Side-chain substitutions in a minibinder against a CMP/dCMP-type deaminase domain

The target is a CMP/dCMP-type deaminase domain-containing protein from the Patescibacteria group, and the binder has 89 residues. All structures and outcomes here come from computation, with no assay behind them.

Target sequence: MKKDFKKRPSWDKYFMNIAELISYRATCLDRKFGAVIIDNNSKRILSTGYNGSPNKLPHCNDKGCKEINDHCVRTIHAEQNAIIQLAKYGGSNNIDKEKNIFIYLFGRRPCLLCVKILINYGVKKIIFKNSNPPRYGHRKEDEFADEMLKQSHIELIEYNE

Starting design: GKYELIEEFELKIEAGSEYEAAAKAIVFLHNELGIVYFEELDKKKKGGKDYRKFKILLESDSVIVVDAVFDFPDEDSDEVDVTLKIYRK

Predicted starting complex, target first:
């Protein structure tokens, strides 16, 4: 037990496991997403988030999914909630100057809106693990998101361990 | 084996579920102690409290065991009282 336990996982595995744990709070029965934002220089966790309805509004497990144009409109995305948490409690003086901010996403890649938010926040690397079946299919929005990430020099990496 | 209590934390955290509470406790311990791996050894509920035991590997290569108690005092409140007792062999 002790010898096996001292085998260190990679940092990506460790933080993705935390993002998975966060995702268990998600109120969507079918799709669970979790997010962990870190300072990769210090390895400190800056914020976490999961997909859920805004406070005091119905959750998917109460009222079922609400979809408009094949897009779920009831919940806030995990990465959005993680950024909101960071904005409420983090200081802006942590943003600049060799910041090496990574986000770990359990569930799937970020959508176009979330990509724009992550770019403006200053994320350097996005690591995601696919854990939900592809339900939306590939969209032109993902192609444009890829273009924006490339132009912003932000890595998008699929975690496959 | 014999594990000795080396540190104790008392926290108030905002969590809407036992999973979120556990995750936030792990995040707290990660930032406080430098965790590189963790494993849940035991989980039980008793008397309105959630008891969890974690085995944790630190950056120093030390192994600790954490007894965590989550007290959910009010169904109308997301505020959770958390006690974390840290043990080392």

The starting design lays its first helix across the target's Tyr14, Phe15, Leu21, Ile22, Tyr24 and Arg25, reaching the strand from Lys43 to Ile45. Its own strands meet the target's N-terminal loop at Phe5, Arg8 and Pro9. Each trial alters the binder and is compared with the reference, the best design up to that point.

Trial 1. Evaluating Ile35→Met/Val36→Leu suggests poorer binding to the target. In the reference, loop residue Ile35 rests against target Tyr14, and Val36, in the second strand, against target Arg8 and Trp11. The variant cannot be placed with confidence. Both replacements are nonpolar but longer and lack a β-branch, so shape may matter here, though neither is tested alone.

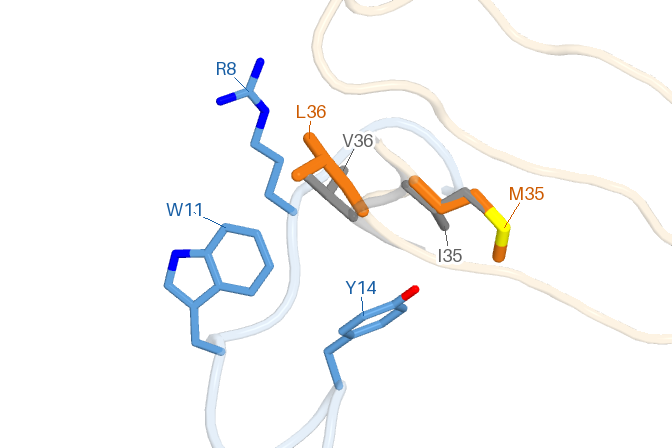
Ile35→Met/Val36→Leu near target Arg8, Trp11 and Tyr14, with old side chains gray, new ones orange and target residues blue. Throughout, dashed lines are the polar contacts of just the one model drawn; a bond that most other predictions lack is treated as absent in the text.

Trial 2. Introducing Tyr19→Leu leaves the predicted affinity about the same. Tyr19, in the first helix, lies against target Tyr24, whereas leucine only grazes it. That aromatic contact apparently contributes little. The reference keeps its tyrosine.

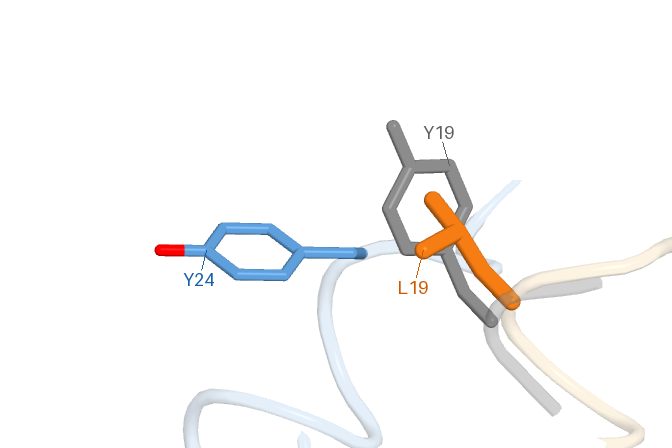
Tyr19→Leu beside target Tyr24.

Trial 3. Carrying Tyr19→Met/Leu57→Asp, the binder is predicted to bind worse than the reference. No reliable pose emerges. Besides removing the ring next to target Tyr24, the pair puts a carboxylate where Leu57, in the third strand, covers target Phe5. Since position 19 tolerates leucine, the likelier cause is exchanging a hydrophobic contact for a charge that prefers water.

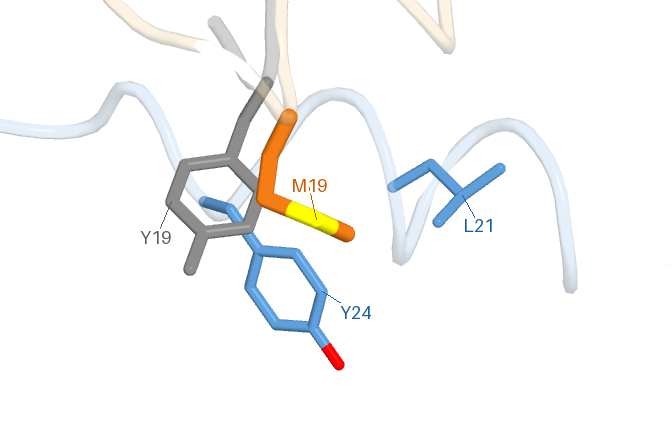
Tyr19→Met with target Leu21 and Tyr24.

Trial 4. In terms of predicted binding, Ile35→Ala is a step backward. Alanine offers only a methyl group where isoleucine meets the ring of target Tyr14, and the model no longer settles on a trustworthy arrangement. This single substitution suggests that the position needs nonpolar bulk, for the contact itself or to shape the loop.

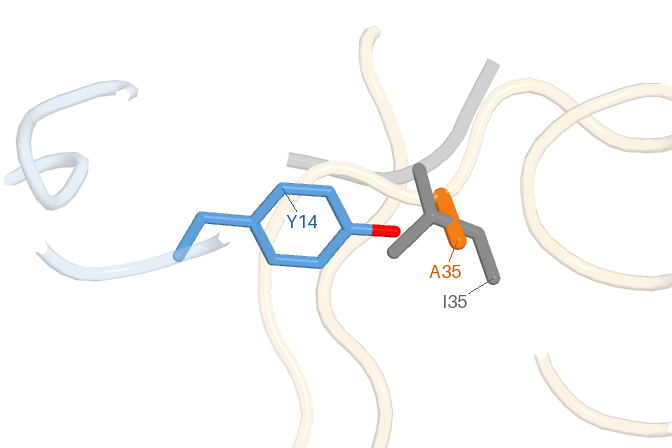
Ile35→Ala beside target Tyr14.

Trial 5. Evaluating Tyr19→Phe/Ile56→Lys/Leu57→Glu suggests far poorer binding. Phe19 retains a ring that could meet target Tyr24, but the other substitutions charge two adjacent hydrophobic strand positions: Ile56, which only brushes target Phe5, and Leu57, which sits against it. The variant's placement is uncertain. An acid at 57 again accompanies a loss, although disturbance of the strand by Lys56 could contribute.

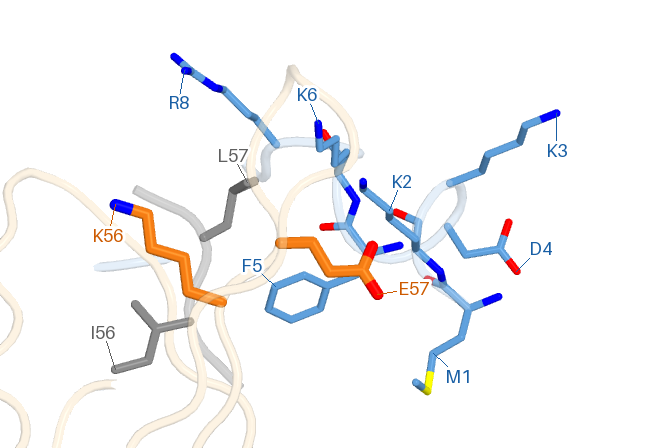
Ile56→Lys/Leu57→Glu, laid onto the reference pose, with target residues Met1 to Lys6 and Arg8.

Trial 6. Introducing Tyr19→Phe/Glu39→Asp lowers the predicted affinity. No dependable pose is found. Position 19, beside target Tyr24, loses only a hydroxyl, while Glu39 in the second strand keeps its charge but loses a methylene. Glutamate lies against target Phe5, so the shorter aspartate may fail to reach the ring or may suit the strand less well. The two substitutions are not separated.

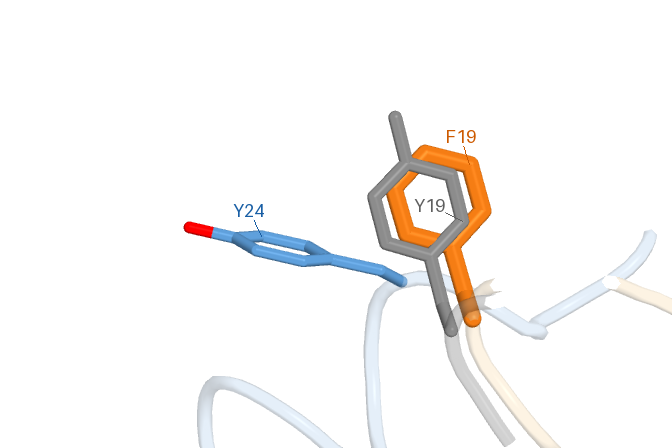
Tyr19→Phe beside target Tyr24.

Trial 7. Carrying His30→Gln/Glu59→Lys, the binder is expected to bind far worse than the reference. His30, in the first helix, fits against target Tyr14, Phe15 and Ile45 and hydrogen-bonds to Tyr14 and the Lys43 backbone. Glutamine can form hydrogen bonds but has no flat ring. Loop residue Glu59 bonds to target Arg8 through its backbone, which lysine could still do, but with a positive charge near the arginine. Either change could explain the loss, and the new pose is too uncertain to decide.

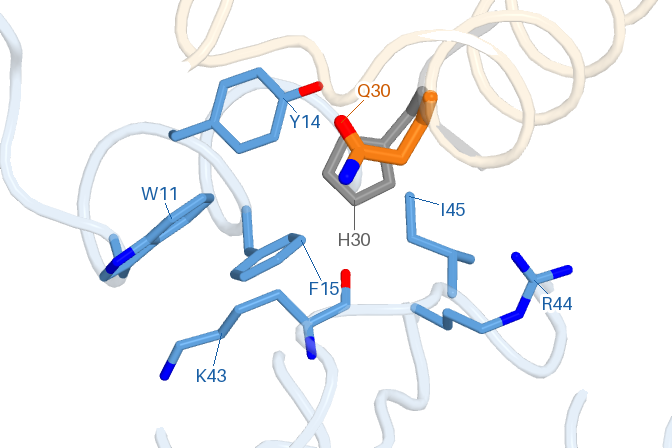
His30→Gln, laid onto the reference pose, among target Trp11, Tyr14, Phe15, Lys43, Arg44 and Ile45.

Trial 8. In terms of modelled binding, Val27→Ser/Tyr37→Glu is a setback. Val27 in the first helix contacts target Ile45, and Tyr37 in the second strand covers target Phe5 and Pro9. A small hydroxyl side chain and an acid plausibly serve these nonpolar partners less well. No convincing complex is obtained, and the loss cannot be assigned to either site.

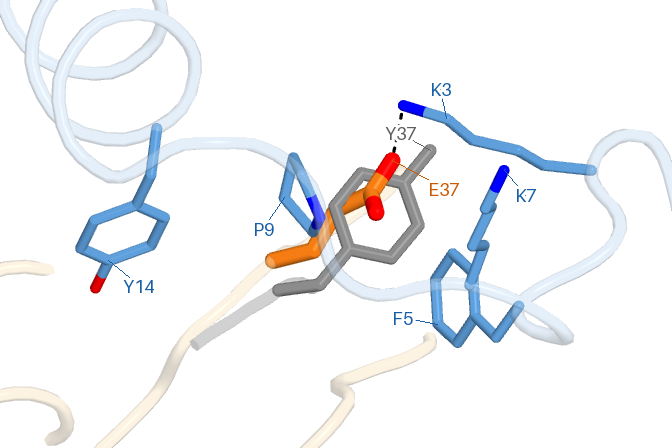
Tyr37→Glu near target Lys3, Phe5, Lys7, Pro9 and Tyr14.

Trial 9. Evaluating His30→Phe/Tyr37→Glu suggests far poorer binding. Again the binder has no well-defined position. Phenylalanine keeps a ring at 30 but cannot make histidine's hydrogen bonds to target Tyr14 and Lys43. Both variants lacking His30 fare very poorly, consistent with a site that needs a ring and polar atoms together. Each carries a second substitution, however, here the acid beside target Phe5 and Pro9.

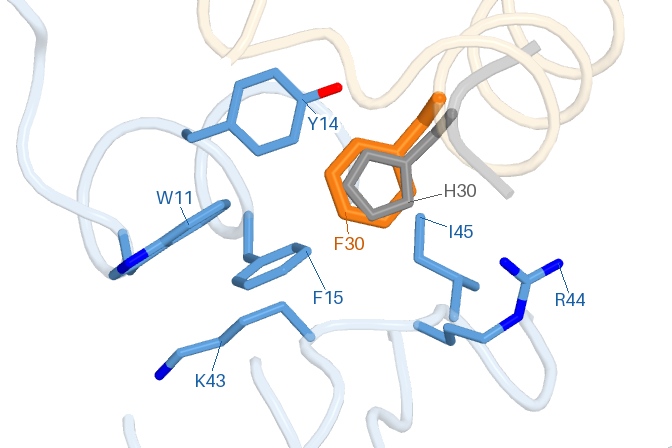
His30→Phe among target Trp11, Tyr14, Phe15, Lys43, Arg44 and Ile45.

Trial 10. Introducing Lys55→Gln leaves the computed affinity essentially unchanged. Both side chains lie against target Phe5 from the third strand, so this contact does not seem to require a positive charge. The starting design remains the reference.

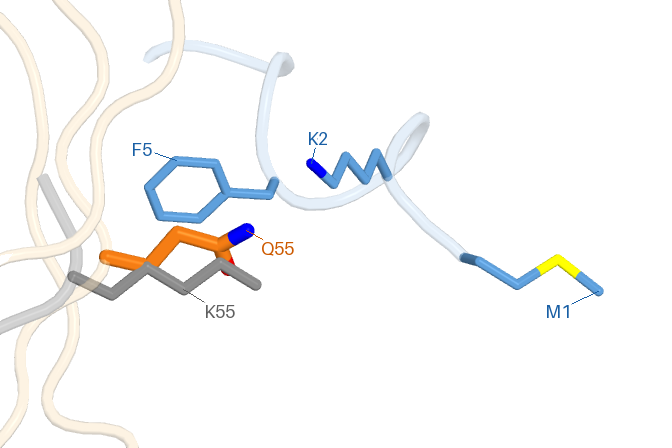
Lys55→Gln near target Met1, Lys2 and Phe5.

Trial 11. Carrying Tyr37→Lys/Lys55→Arg, the binder is predicted to bind better than the reference. Lys37 preserves tyrosine's contacts with target Phe5 and Pro9 and adds hydrogen bonds to the backbone of Phe5 and Lys7. Lysine suits such a loop, since its methylenes can lie along rings while its amino group reaches carbonyl oxygens. Arg55 maintains the contact with Phe5, and binder Phe38 now also meets target Ile18. The new hydrogen bonds are a plausible, though not isolated, source of the gain. Both substitutions are carried forward.

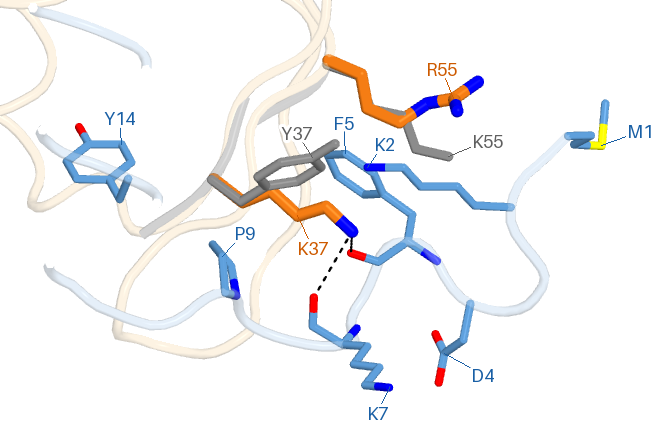
Tyr37→Lys/Lys55→Arg with target Met1, Lys2, Asp4, Phe5, Lys7, Pro9 and Tyr14.

Trial 12. In terms of predicted binding, Phe9→Lys is an improvement. This position in the binder's first strand has no persistent contact with the target as either residue, so the contacts do not explain the result. Lys9 joins the reference.

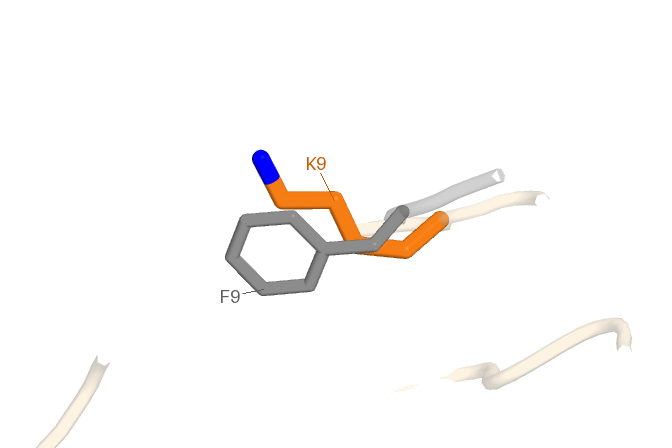
Phe9→Lys, with no target residue near enough to be drawn.

Trial 13. Evaluating Lys37→Tyr/Arg55→Glu suggests far poorer binding. The restored tyrosine touches only target Pro9, giving up Phe5 and both backbone hydrogen bonds, and Glu55 makes no lasting contact. The loss spreads: binder Glu39 leaves target Phe5, while Leu57 and Val63 lose the contacts they make with target Lys6 in the reference. Tyr37 reaches Phe5 in the starting design, so the acid at 55 may share responsibility for loosening the loop.

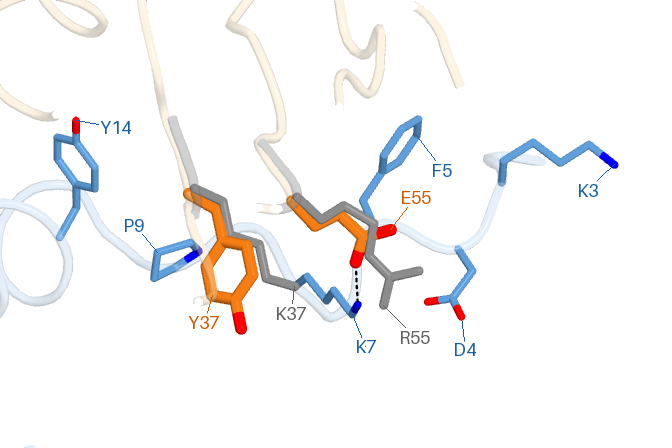
Lys37→Tyr/Arg55→Glu near target Lys3, Asp4, Phe5, Lys7, Pro9 and Tyr14.

Trial 14. Introducing Glu39→Val/Leu57→Phe greatly decreases the predicted affinity. Both original residues contact target Phe5, and Leu57 also meets target Lys6. The variant yields no credible pose. Valine may be too short or phenylalanine too bulky; in either case, making the surroundings of Phe5 more hydrophobic is not sufficient.

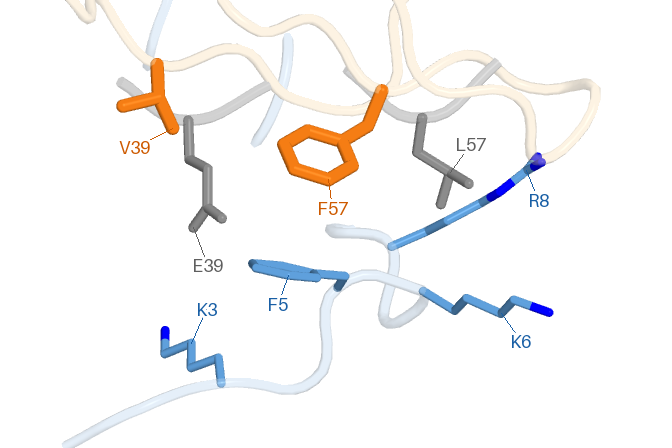
Glu39→Val/Leu57→Phe near target Lys3, Phe5, Lys6 and Arg8.

Trial 15. Carrying Ile56→Asn, the binder is expected to bind worse than the reference. Isoleucine's marginal contact with target Phe5 disappears, and the whole pose shifts. Binder Ile35 moves from target Tyr14 to Lys43 and Arg44, Val36 leaves target Arg8 and Trp11, and His30 picks up Trp11. Such distant effects suggest that Ile56 supports the binder's strand, a role for which a small polar residue is poorly suited.

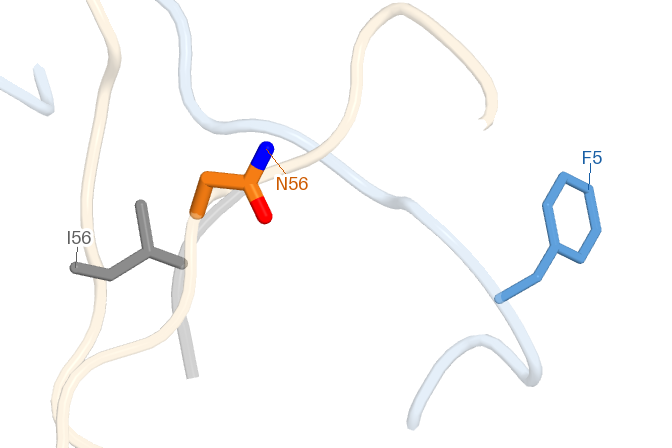
Ile56→Asn beside target Phe5.

Trial 16. In terms of computed binding, Ser17→Asp/Phe38→Tyr/Glu40→Thr is an advance over the reference. Loop residue Ser17 scarcely reaches target Arg25, whereas Asp17 lies against it, a favorable pairing of charges although no salt bridge is seen. Tyr38, in the second strand, keeps target Tyr14 and Ile18 but lets go of Leu21. Position 40 has no regular partner before or after. In the first helix, Glu20 gains a contact with target Ile22 and Ile26 with target Ile18, suggesting closer seating. No single substitution can be credited, and all three are retained.

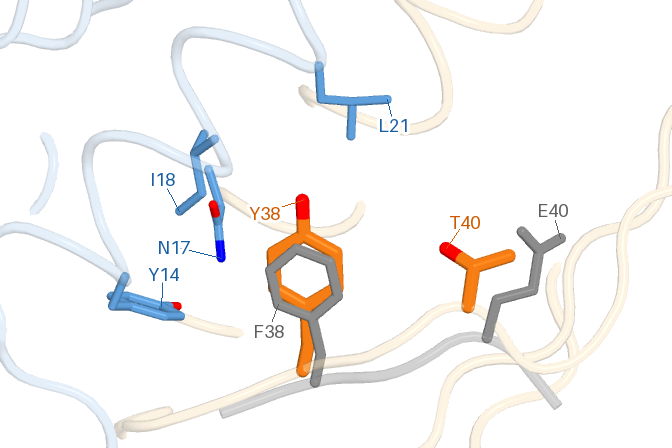
Phe38→Tyr/Glu40→Thr near target Tyr14, Asn17, Ile18 and Leu21.

Trial 17. Evaluating Arg55→Asn suggests little change in binding. Asparagine still contacts target Phe5, so the position again accepts a neutral amide. This indirectly favors Lys37 as the source of the gain in trial 11. The reference keeps Arg55.

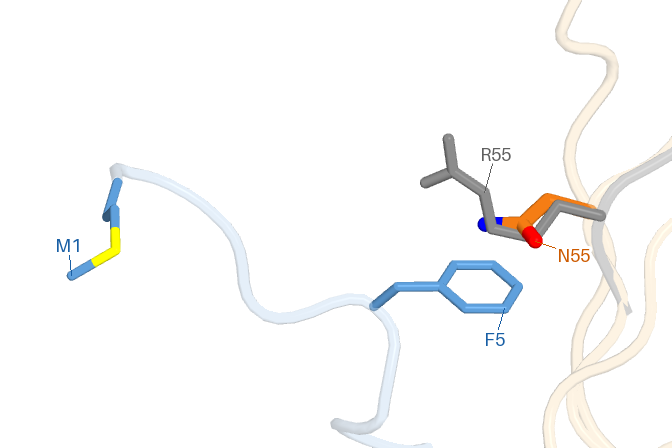
Arg55→Asn near target Met1 and Phe5.

The best design is that of trial 16, which differs from the start by Phe9→Lys/Ser17→Asp/Tyr37→Lys/Phe38→Tyr/Glu40→Thr/Lys55→Arg. It is predicted to bind far better than the starting design, and its interface is modelled with confidence.

Final design: GKYELIEEKELKIEAGDEYEAAAKAIVFLHNELGIVKYETLDKKKKGGKDYRKFRILLESDSVIVVDAVFDFPDEDSDEVDVTLKIYRK

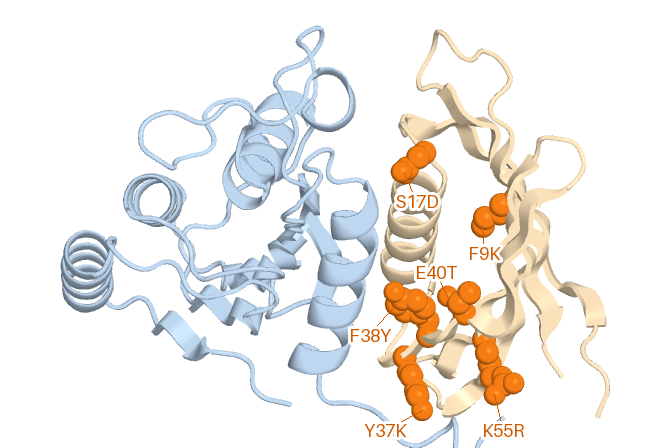
The final complex, with the target pale blue, the binder pale orange and side chains that differ from the start as orange spheres.

Against the target's helical face and adjoining strand, the predictions favor nonpolar side chains framed by polar contacts. Binder Ala23, Ile26, Val27, Ile35 and Tyr38 cover target Tyr14, Ile18, Leu21, Ile22 and Ile45. His30 supplies both a ring and hydrogen bonds, and Asn31 bonds with target Arg44 and Ile45. At the edge, Asp17 and the salt-bridging Glu20 offer acids to target Arg25, while position 19 accepts tyrosine or leucine.

At the target's N-terminal loop, the predictions favor surrounding Phe5 with binder Glu39, Leu57 and Val63, and placing lysine at 37 to reach the backbone. Val36 and Asp61 meet target Arg8 through packing and a salt bridge, respectively. Position 55 accepts basic or amide side chains. The predictions argue against shrinking Ile35 or making Ile56 polar and, on the weaker evidence of combined substitutions, against replacing His30, Glu39 or Leu57 or placing acids at 37 or 55.